Side-chain preferences of a minibinder against a bacterial acyl-CoA thioesterase

The target was a bacterial acyl-CoA thioesterase, or possibly one domain of it, with the sequence: MPTDTNKHGTIFGGKIMSWIDIAAAMAAERHCNNPVVTAHISDIDFISPINVGYHVSIKASVNYVGTSSMIVGVRVDSENPYTGDKKKTTKAYVTFVAIDEAGRPREVPRLKPESSDEKRRFENAKARSHSKKTLSQKLKN

The starting design was an 85-residue minibinder with the sequence: MSMKKLVVDEKGKKTPVAEIDSKKRRWVPIDKKAVKKVLKQKGDSAYYLEPEDDDASAVVFFHDEPDDEFEPGWVELMIAIKPPR

Structure prediction before any mutation:
């Protein structure tokens, strides 16, 4: 059949995940001025369905950097273009590694969080990265 | 496959800045200087993704000023999802 959308006209979550990756990569590339590769995408809970015919807004910024890695915070909103009703759909975190022309990791510029909100977001992303490493070490053992 | 990233300036001129390398499955700059200029551009900049399929169209905006939840330099990707045929 010509369509694989469900009868309610909602879009598949895999499509949204690809758009999240695209938007987040642009934020990371803008930070480091180099190509990036996706290293990790956090769990994503789609609390509200996103309907065909809606507008989707995906906002992304770099919250934390390691040596060559960047953690990008992402928020997804949807909007009915005819009514203007907006819904917050989800948040996600995507980790990228900056690469050089040979595909090897490249050091990225440091972040300098200045406002209390920027510092809070930096520390939250750092803590999220640290907790993930700790769990991965435990599972390998 | 020839999907390209375009920058649209305030006069509506479209400039290709990157294309997909199918072997590496990533965006490859057409002109590194043009890409760096686009990535450092302030204010509203928009470009259209030329889709391989027709189920969506997209516009990207680059923002220099912070938002409530987002750091300076944040990116906004707006997608219009087409109804099925």
């Amino acid at each position: 059949m010509p369509t694989d959308t469900n009868k309610h006209g909602t879009i598949f979550g895999g499509k949204i995940m690809s758009w999240i990756d695209i938007a987040a990569a642009m934020a990371a590339e803008r930070h480091c001025n180099n190509p990036v590769v996706t290293a990790h995408i956090s769990d994503i809970d789609f609390i509200s369905p996103i309907n065909v015919g809606y507008h989707v807004s995906i906002k992304a910024s770099v919250n934390y950097v390691g040596t060559s890695s960047m953690i990008v915070g992402v928020r997804v909103d949807s909007e009915n273009p005819y009514t203007g009703d907006k819904k917050k759909t989800t948040k996600a975190y995507v980790t990228f590694v900056a690469i050089d022309e040979a595909g090897r990791p490249r050091e990225v510029p440091r972040l300098k969080p200045e406002s209390s909100d920027e510092k809070r977001r930096f520390e939250n992303a750092k803590a999220r990265s640290h907790s993930k490493k700790t769990l991965s070490q435990k599972l390998k053992n | 496959m020839s999907m390209k990233k375009l920058v649209v300036d305030e006069k509506g001129k479209k400039t290709p800045v990157a294309e997909i390398d199918s072997k590496k499955r990533r965006w490859v700059p057409i002109d590194k200087k043009a890409v760096k200029k686009v990535l450092k551009q302030k204010g509203d900049s928009a470009y259209y993704l030329e889709p391989e399929d027709d189920d969506a169209s997209a516009v990207v905006f680059f923002h220099d000023e912070p938002d409530d939840e987002f750091e300076p330099g944040w990116v906004e990707l707006m997608i219009a999802i087409k109804p099925p045929r």

The site combined a strand edge with a neighboring helix. Binder V75, L77, I79 and I81 formed backbone hydrogen bonds along the target segment from G53 to A60, while binder side chains met W19, M26 and R30 on the target helix. A largely acidic binder loop, D68 to E71, reached target S61, R75 and R121. All structures were computed, and every effect on binding is a prediction drawn from them, not a measurement. Each step edited the best design so far, the incumbent, and was judged against it.

The first step was I20Y, in the binder's second strand, where the isoleucine had no consistent contact with the target. Adding it was predicted to make binding no different, and the starting design remained the incumbent. The tyrosine also failed to reach the target, which probably explains the indifference.

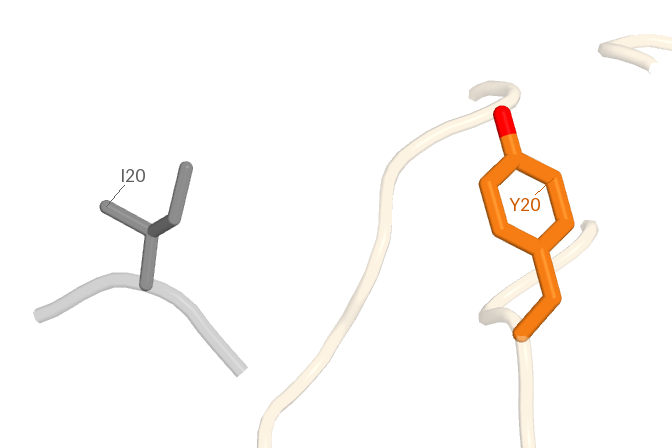
I20Y, with the old binder laid onto the new pose, the old side chain gray and the new one orange; target residues, blue in close-ups, are too distant to appear here. Throughout, dashed lines are the polar contacts of just the one model drawn; the description keeps to bonds found in a majority of the models.

The next step paired K5F with V60L. K5, in the first strand, only grazed target M26, whereas V60, in the fifth, rested against it. Taken together, the edits appeared to favor binding in the model, and both were carried forward. L60 kept the M26 contact, F5 found no stable partner, and binder M1 came to lie against target W19. A larger aliphatic group may fit the methionine better, but neither edit was tested alone.

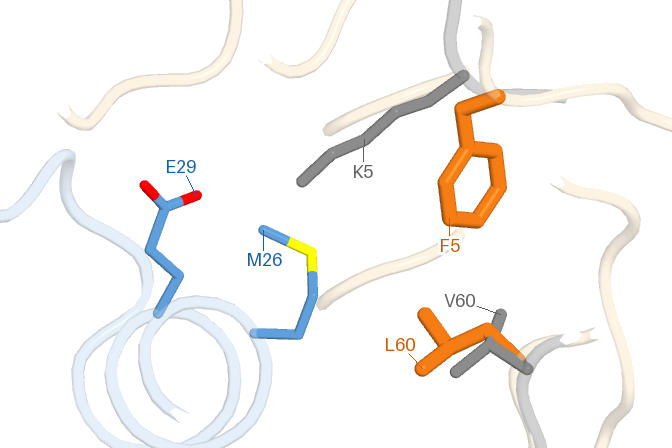
V60L and K5F, with target M26 and E29.

G73W replaced a sixth-strand glycine whose backbone hydrogen-bonded to target R30. The variant's predicted binding paralleled that of the incumbent, and it was not retained. The tryptophan lay against R30 in place of the hydrogen bond, and binder M3 met target W19, suggesting a roughly even exchange.

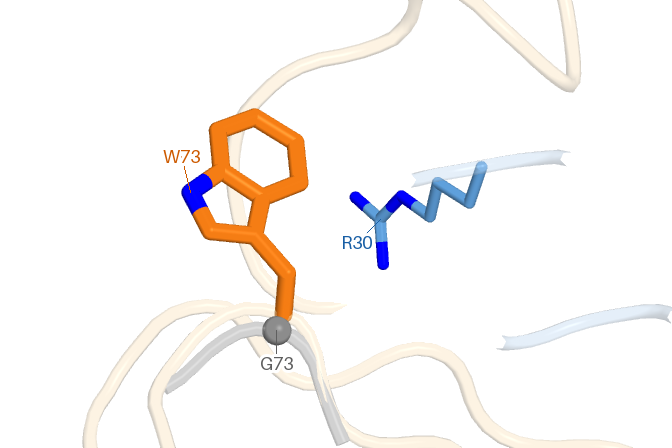
G73W, with target R30.

V35F altered a valine in the binder's first helix that made no lasting target contact. The edit appeared highly beneficial to predicted binding and entered the incumbent. F35 reached target M26, and binder F5 now settled against the same methionine. Binder R26 gained a contact with target V36 and binder W27 a hydrogen bond to the backbone of target I22, while binder H63 and L77 lost contacts with target R30 and A23, respectively. The ring probably spanned a gap that valine could not, helping to enclose M26 in a hydrophobic cluster.

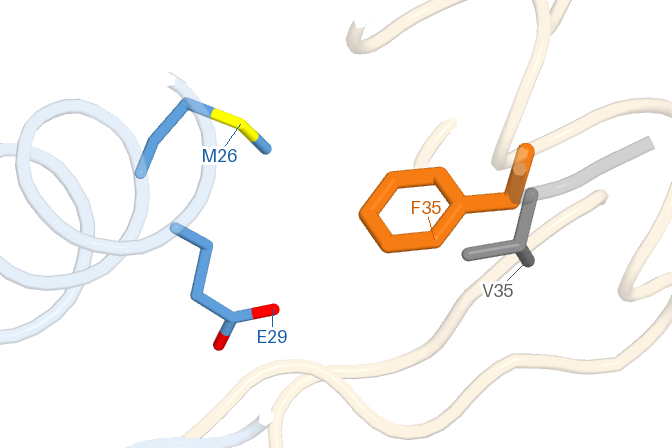
V35F, with target M26 and E29.

E76I changed a sixth-strand glutamate that hydrogen-bonded to target S57 and lay along target K59. Adding it was expected to make binding weaker, so the glutamate stayed. Isoleucine preserved the K59 contact but could not form the hydrogen bond, and the salt bridge from binder D55 to target K15 also disappeared. A polar side chain seems better suited to facing a serine and a lysine.

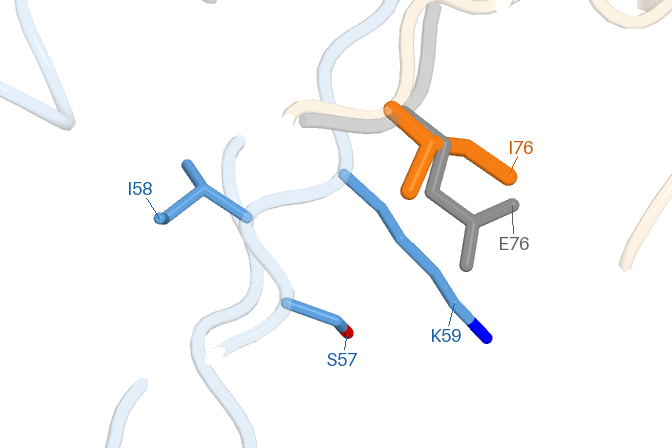
E76I, with target S57, I58 and K59.

D67P and E71D were made together in the acidic loop. D67 brushed target R121. E71 formed a salt bridge with that arginine, touched target S61 and N63, made a backbone hydrogen bond to S61, and sat near the like charge of target E118. As a pair, the edits appeared to disfavor modeled binding and were dropped. D71 kept the salt bridge but left S61 and N63 to lie against E118, while P67 only skimmed target K59. The binder's D55 salt bridge was again lost. A stiffer backbone, a shorter acid or both may have displaced the loop.

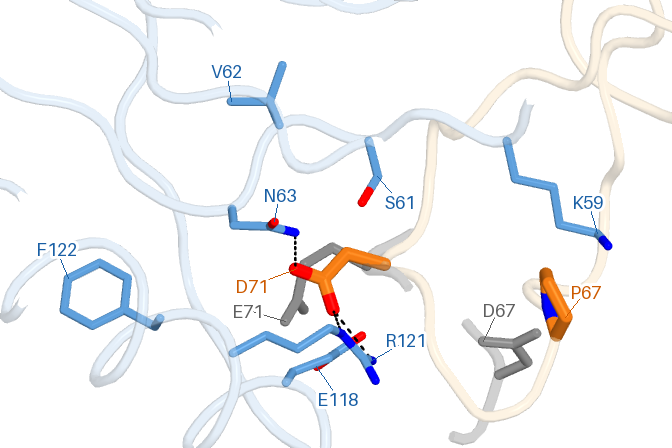
E71D and D67P, with target K59, S61, N63, E118 and R121.

The following step combined R25K with L49S. R25, in the third strand, formed a salt bridge with target D21, and L49, in the fourth, lightly touched target I22. In the prediction, the variant underperformed the incumbent by a wide margin and was rejected. K25 made only glancing contact with D21 and I22, S49 had no steady partner, and binder W27 lost interactions with target I22, A25 and E29. Losing the salt bridge or the leucine's hydrophobic bulk may have unsettled the binder's sheet against the target helix.

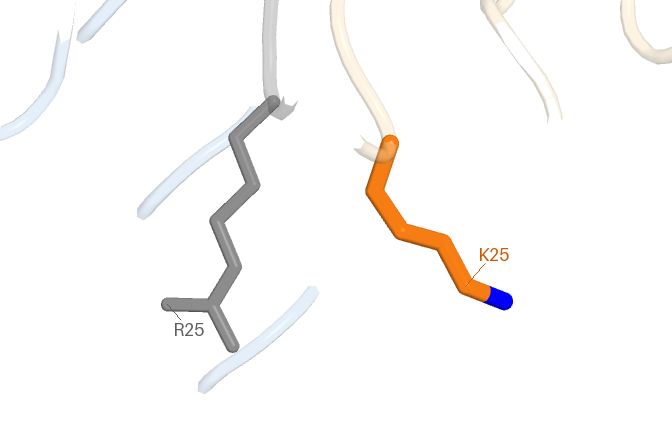
R25K, with the old binder laid onto the new pose and no target residue near enough to draw.

R25K was then paired with W74Q, which replaced a sixth-strand tryptophan lying against target K59 and S61. The combination appeared inconsequential for computed binding, and the incumbent stood. This time K25 kept the salt bridge to target D21 and touched target I41. Q74 retained both of the tryptophan's partners, although binder E69 and F70 lost some contacts. Lysine could thus be accommodated at position 25, which points to L49S, alone or in combination, as the likelier cause of the preceding loss.

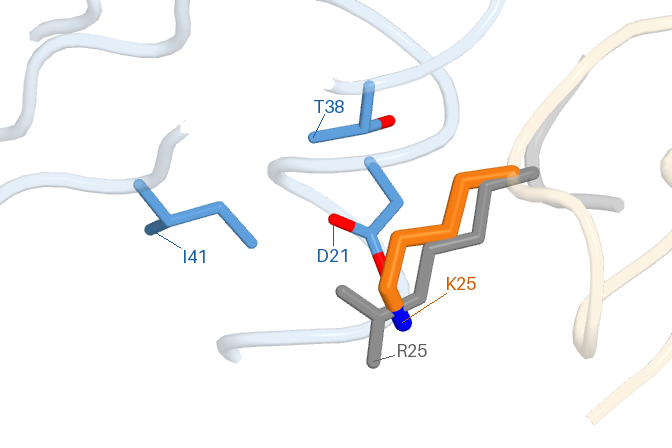
R25K, with target D21, T38 and I41.

E71W removed the loop glutamate that bridged to target R121 and touched target S61 and N63. Adding it was predicted to leave binding about the same, and it was not kept. The tryptophan preserved the backbone hydrogen bond to S61 and lay against target N63, L111, K112 and P113. New packing and relief from the nearby charge of target E118 may have offset the lost salt bridge.

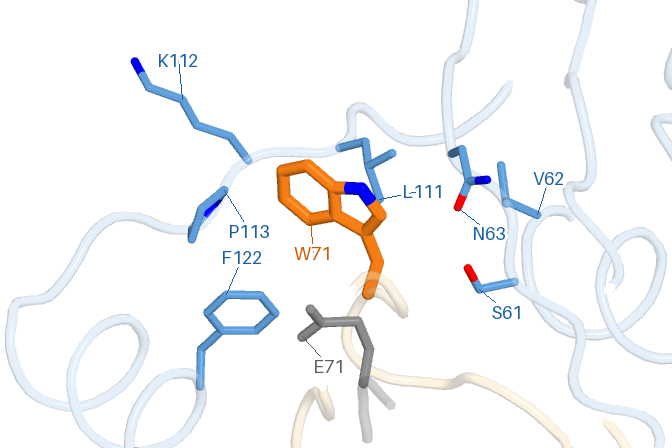
E71W, with target S61, N63, L111, K112 and P113.

R26K and E71G changed a third-strand arginine resting on target P35 and V36, along with the same loop glutamate. Taken together, they appeared binding-neutral in the model, leaving the incumbent in place. K26 only brushed target A25, E29 and V36, while G71 still hydrogen-bonded to target S61. Since glycine has no side chain, the backbone may be what matters most at position 71.

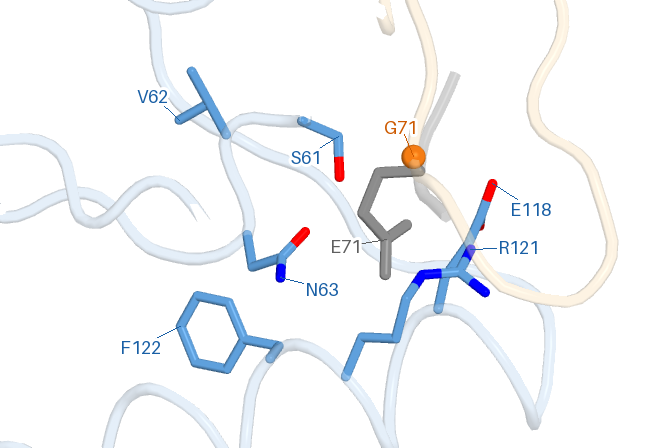
E71G, with target S61, N63, E118 and R121.

W27H and F70W exchanged two aromatic residues. W27, in the third strand, covered target I22, A25, M26 and E29 and hydrogen-bonded to the I22 backbone, while F70, in the loop, contacted target K59, A60, S61 and R75. The variant's predicted binding fell below the incumbent's, and both edits were discarded. H27 hydrogen-bonded to E29 but no longer reached I22, and W70 traded S61 for target V74. The salt bridge from binder R25 to target D21 was also lost. Histidine may be too small to cover this stretch of helix, although its effect could not be separated from that of F70W.

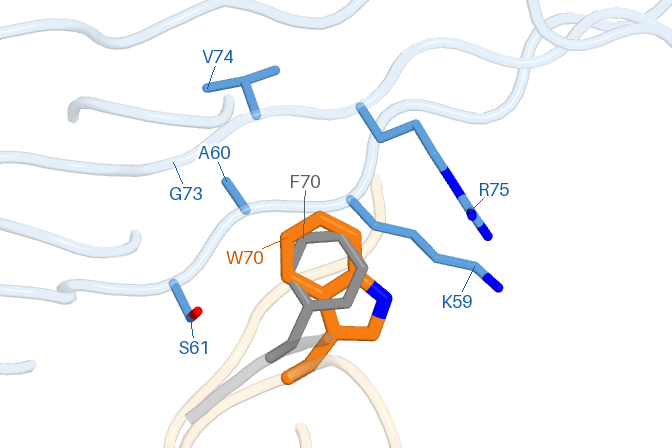
F70W, with target K59, A60, S61, V74 and R75.

L60W enlarged the binder leucine that lay against target M26. It appeared inconsequential for predicted binding, and leucine was retained. The tryptophan spread across target I22, A23 and M26, but binder V75 lost its contact with A23, amid other gains and losses. The site apparently had room for a larger hydrophobic group without rewarding it.

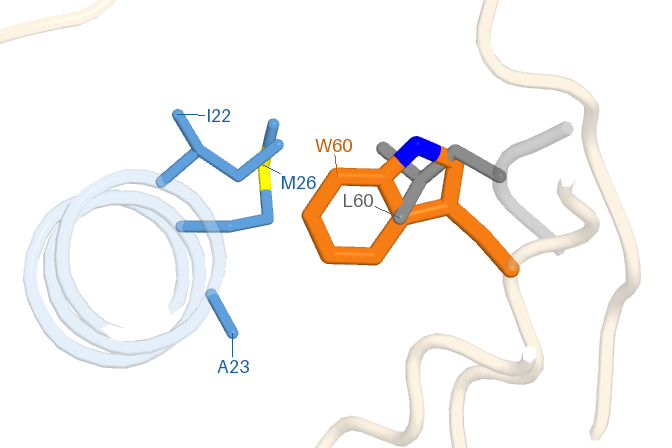
L60W, with target I22, A23 and M26.

L60R placed a charge at the same position beside target M26. Adding it was expected to make binding much weaker, and it was rejected. The arginine still touched M26, but binder R26, E71 and V75 lost contacts with target V36, N63 and A23, respectively. As valine, leucine and tryptophan had all been accommodated here, the likely cost was burying a charged group in nonpolar surroundings.

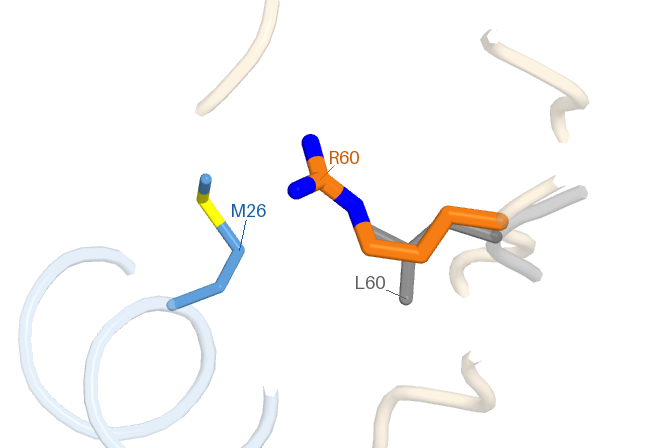
L60R, with target M26.

E71D was next made singly, shortening the glutamate that bridged to target R121. Taken on its own, it appeared binding-neutral in the model and was not adopted. The aspartate kept the salt bridge and the backbone hydrogen bond to target S61, and added a hydrogen bond to target N63. The earlier loss with D67P therefore probably arose from the proline or the pairing. Every tolerated variant at position 71 had kept the S61 bond.

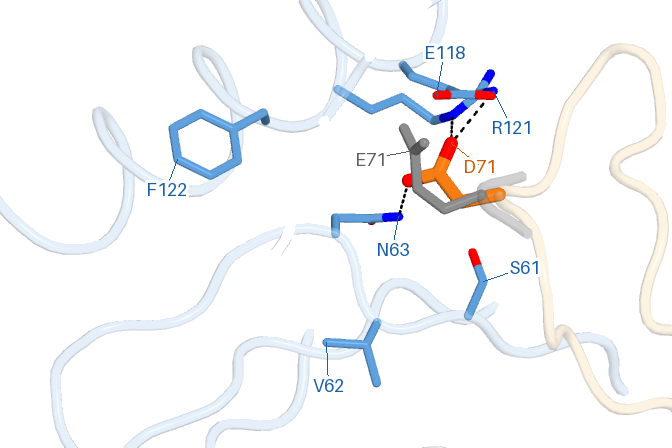
E71D, with target S61, N63, E118 and R121.

A56V changed a fifth-strand alanine that had touched target W19 in the starting design but had no stable contact in the incumbent. The variant outperformed the incumbent in predicted binding and replaced it. The valine only grazed W19, so the contacts do not readily explain the gain. Its branched side chain, which generally suits strands, may have steadied the binder locally.

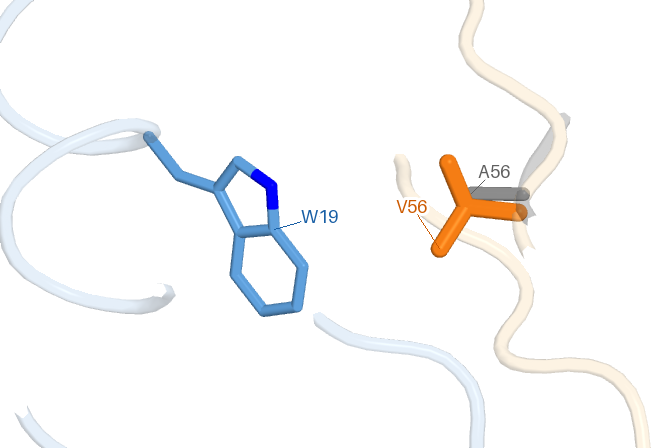
A56V, with target W19.

I20Y was then repeated in a binder whose I20 now rested against target I22. The edit appeared inconsequential for modeled binding and was left out. The tyrosine kept that contact and hydrogen-bonded to target D21, but binder R25 stopped packing against D21. These and other small rearrangements plausibly canceled out.

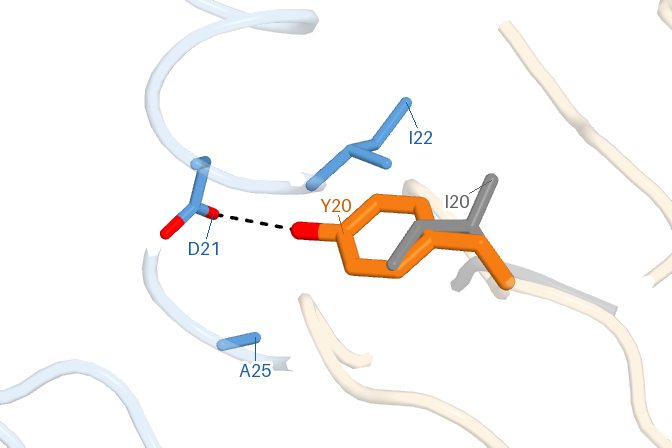
I20Y, with target D21, I22 and A25.

D68E lengthened a loop aspartate whose backbone hydrogen-bonded to target R121. Adding it was predicted to make no real difference to binding, and the incumbent was unchanged. Glutamate made the same bond, which presumably depends little on side-chain length.

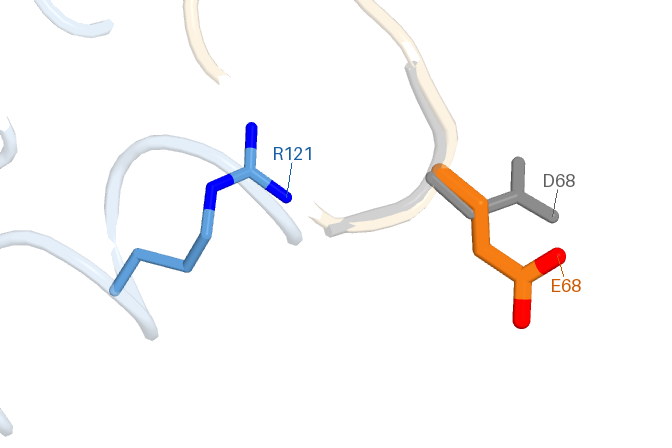
D68E, with target R121.

E69D shortened the adjacent glutamate, which lay against target R75 and formed a salt bridge with it. On its own, the edit appeared neutral for computed binding and was not carried forward. Aspartate preserved both interactions, and binder K32 gained a salt bridge to target E101. Either acid seemed able to serve R75.

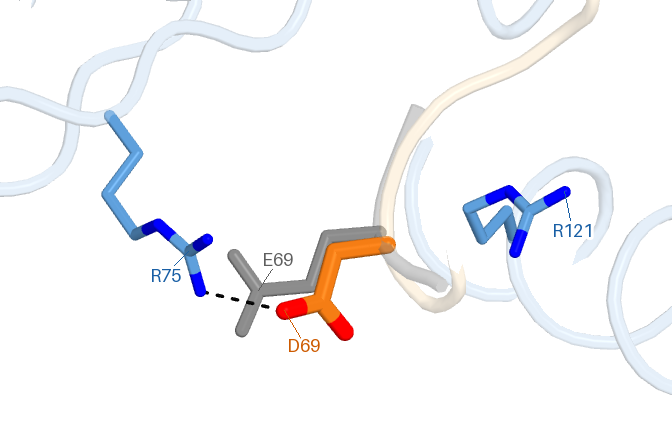
E69D, with target R75 and R121.

The best design overall was the incumbent established by A56V, which carried K5F, V35F, A56V and V60L and was predicted to bind far better than the start. Its sequence was: MSMKFLVVDEKGKKTPVAEIDSKKRRWVPIDKKAFKKVLKQKGDSAYYLEPEDDDVSAVLFFHDEPDDEFEPGWVELMIAIKPPR

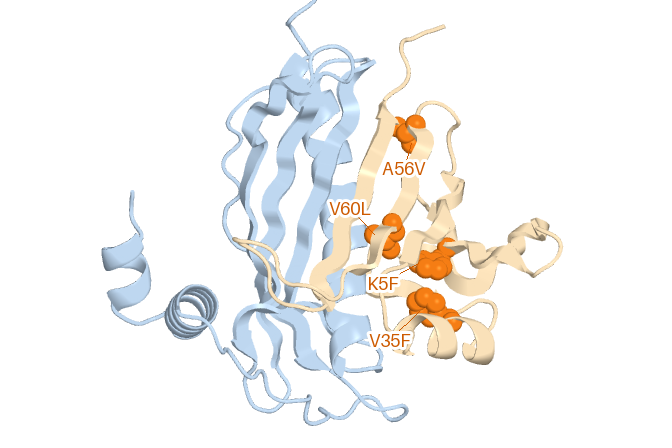
The final complex, with the target pale blue, the binder pale orange and the side chains that differ from the start shown as orange spheres.

Overall, the predictions favored a binder that paired with the target's strand edge through V75, L77, I79 and I81 and surrounded target M26 with hydrophobic side chains. Phenylalanine at binder position 35 gave the clearest single gain, F5 and L60 helped as a pair, and valine was preferred to alanine at binder position 56, near target W19. The favored designs also kept W27 across the target helix, a basic residue at position 25 facing target D21, leucine at 49 and phenylalanine at 70, although the evidence for these came only from paired edits. On the polar side, the predictions favored glutamate at binder position 76, beside target S57 and K59, and a loop that preserved the backbone hydrogen bond from position 71 to target S61.

The predictions argued against arginine at binder position 60, isoleucine at 76, and the combinations R25K with L49S, D67P with E71D, and W27H with F70W. Either acid served at positions 68 and 69. Larger aromatic residues at 20, 60, 71 and 73 made new contacts without improving predicted binding, so added bulk seemed most useful where it brought a previously unengaged position onto the hydrophobic face of the target helix.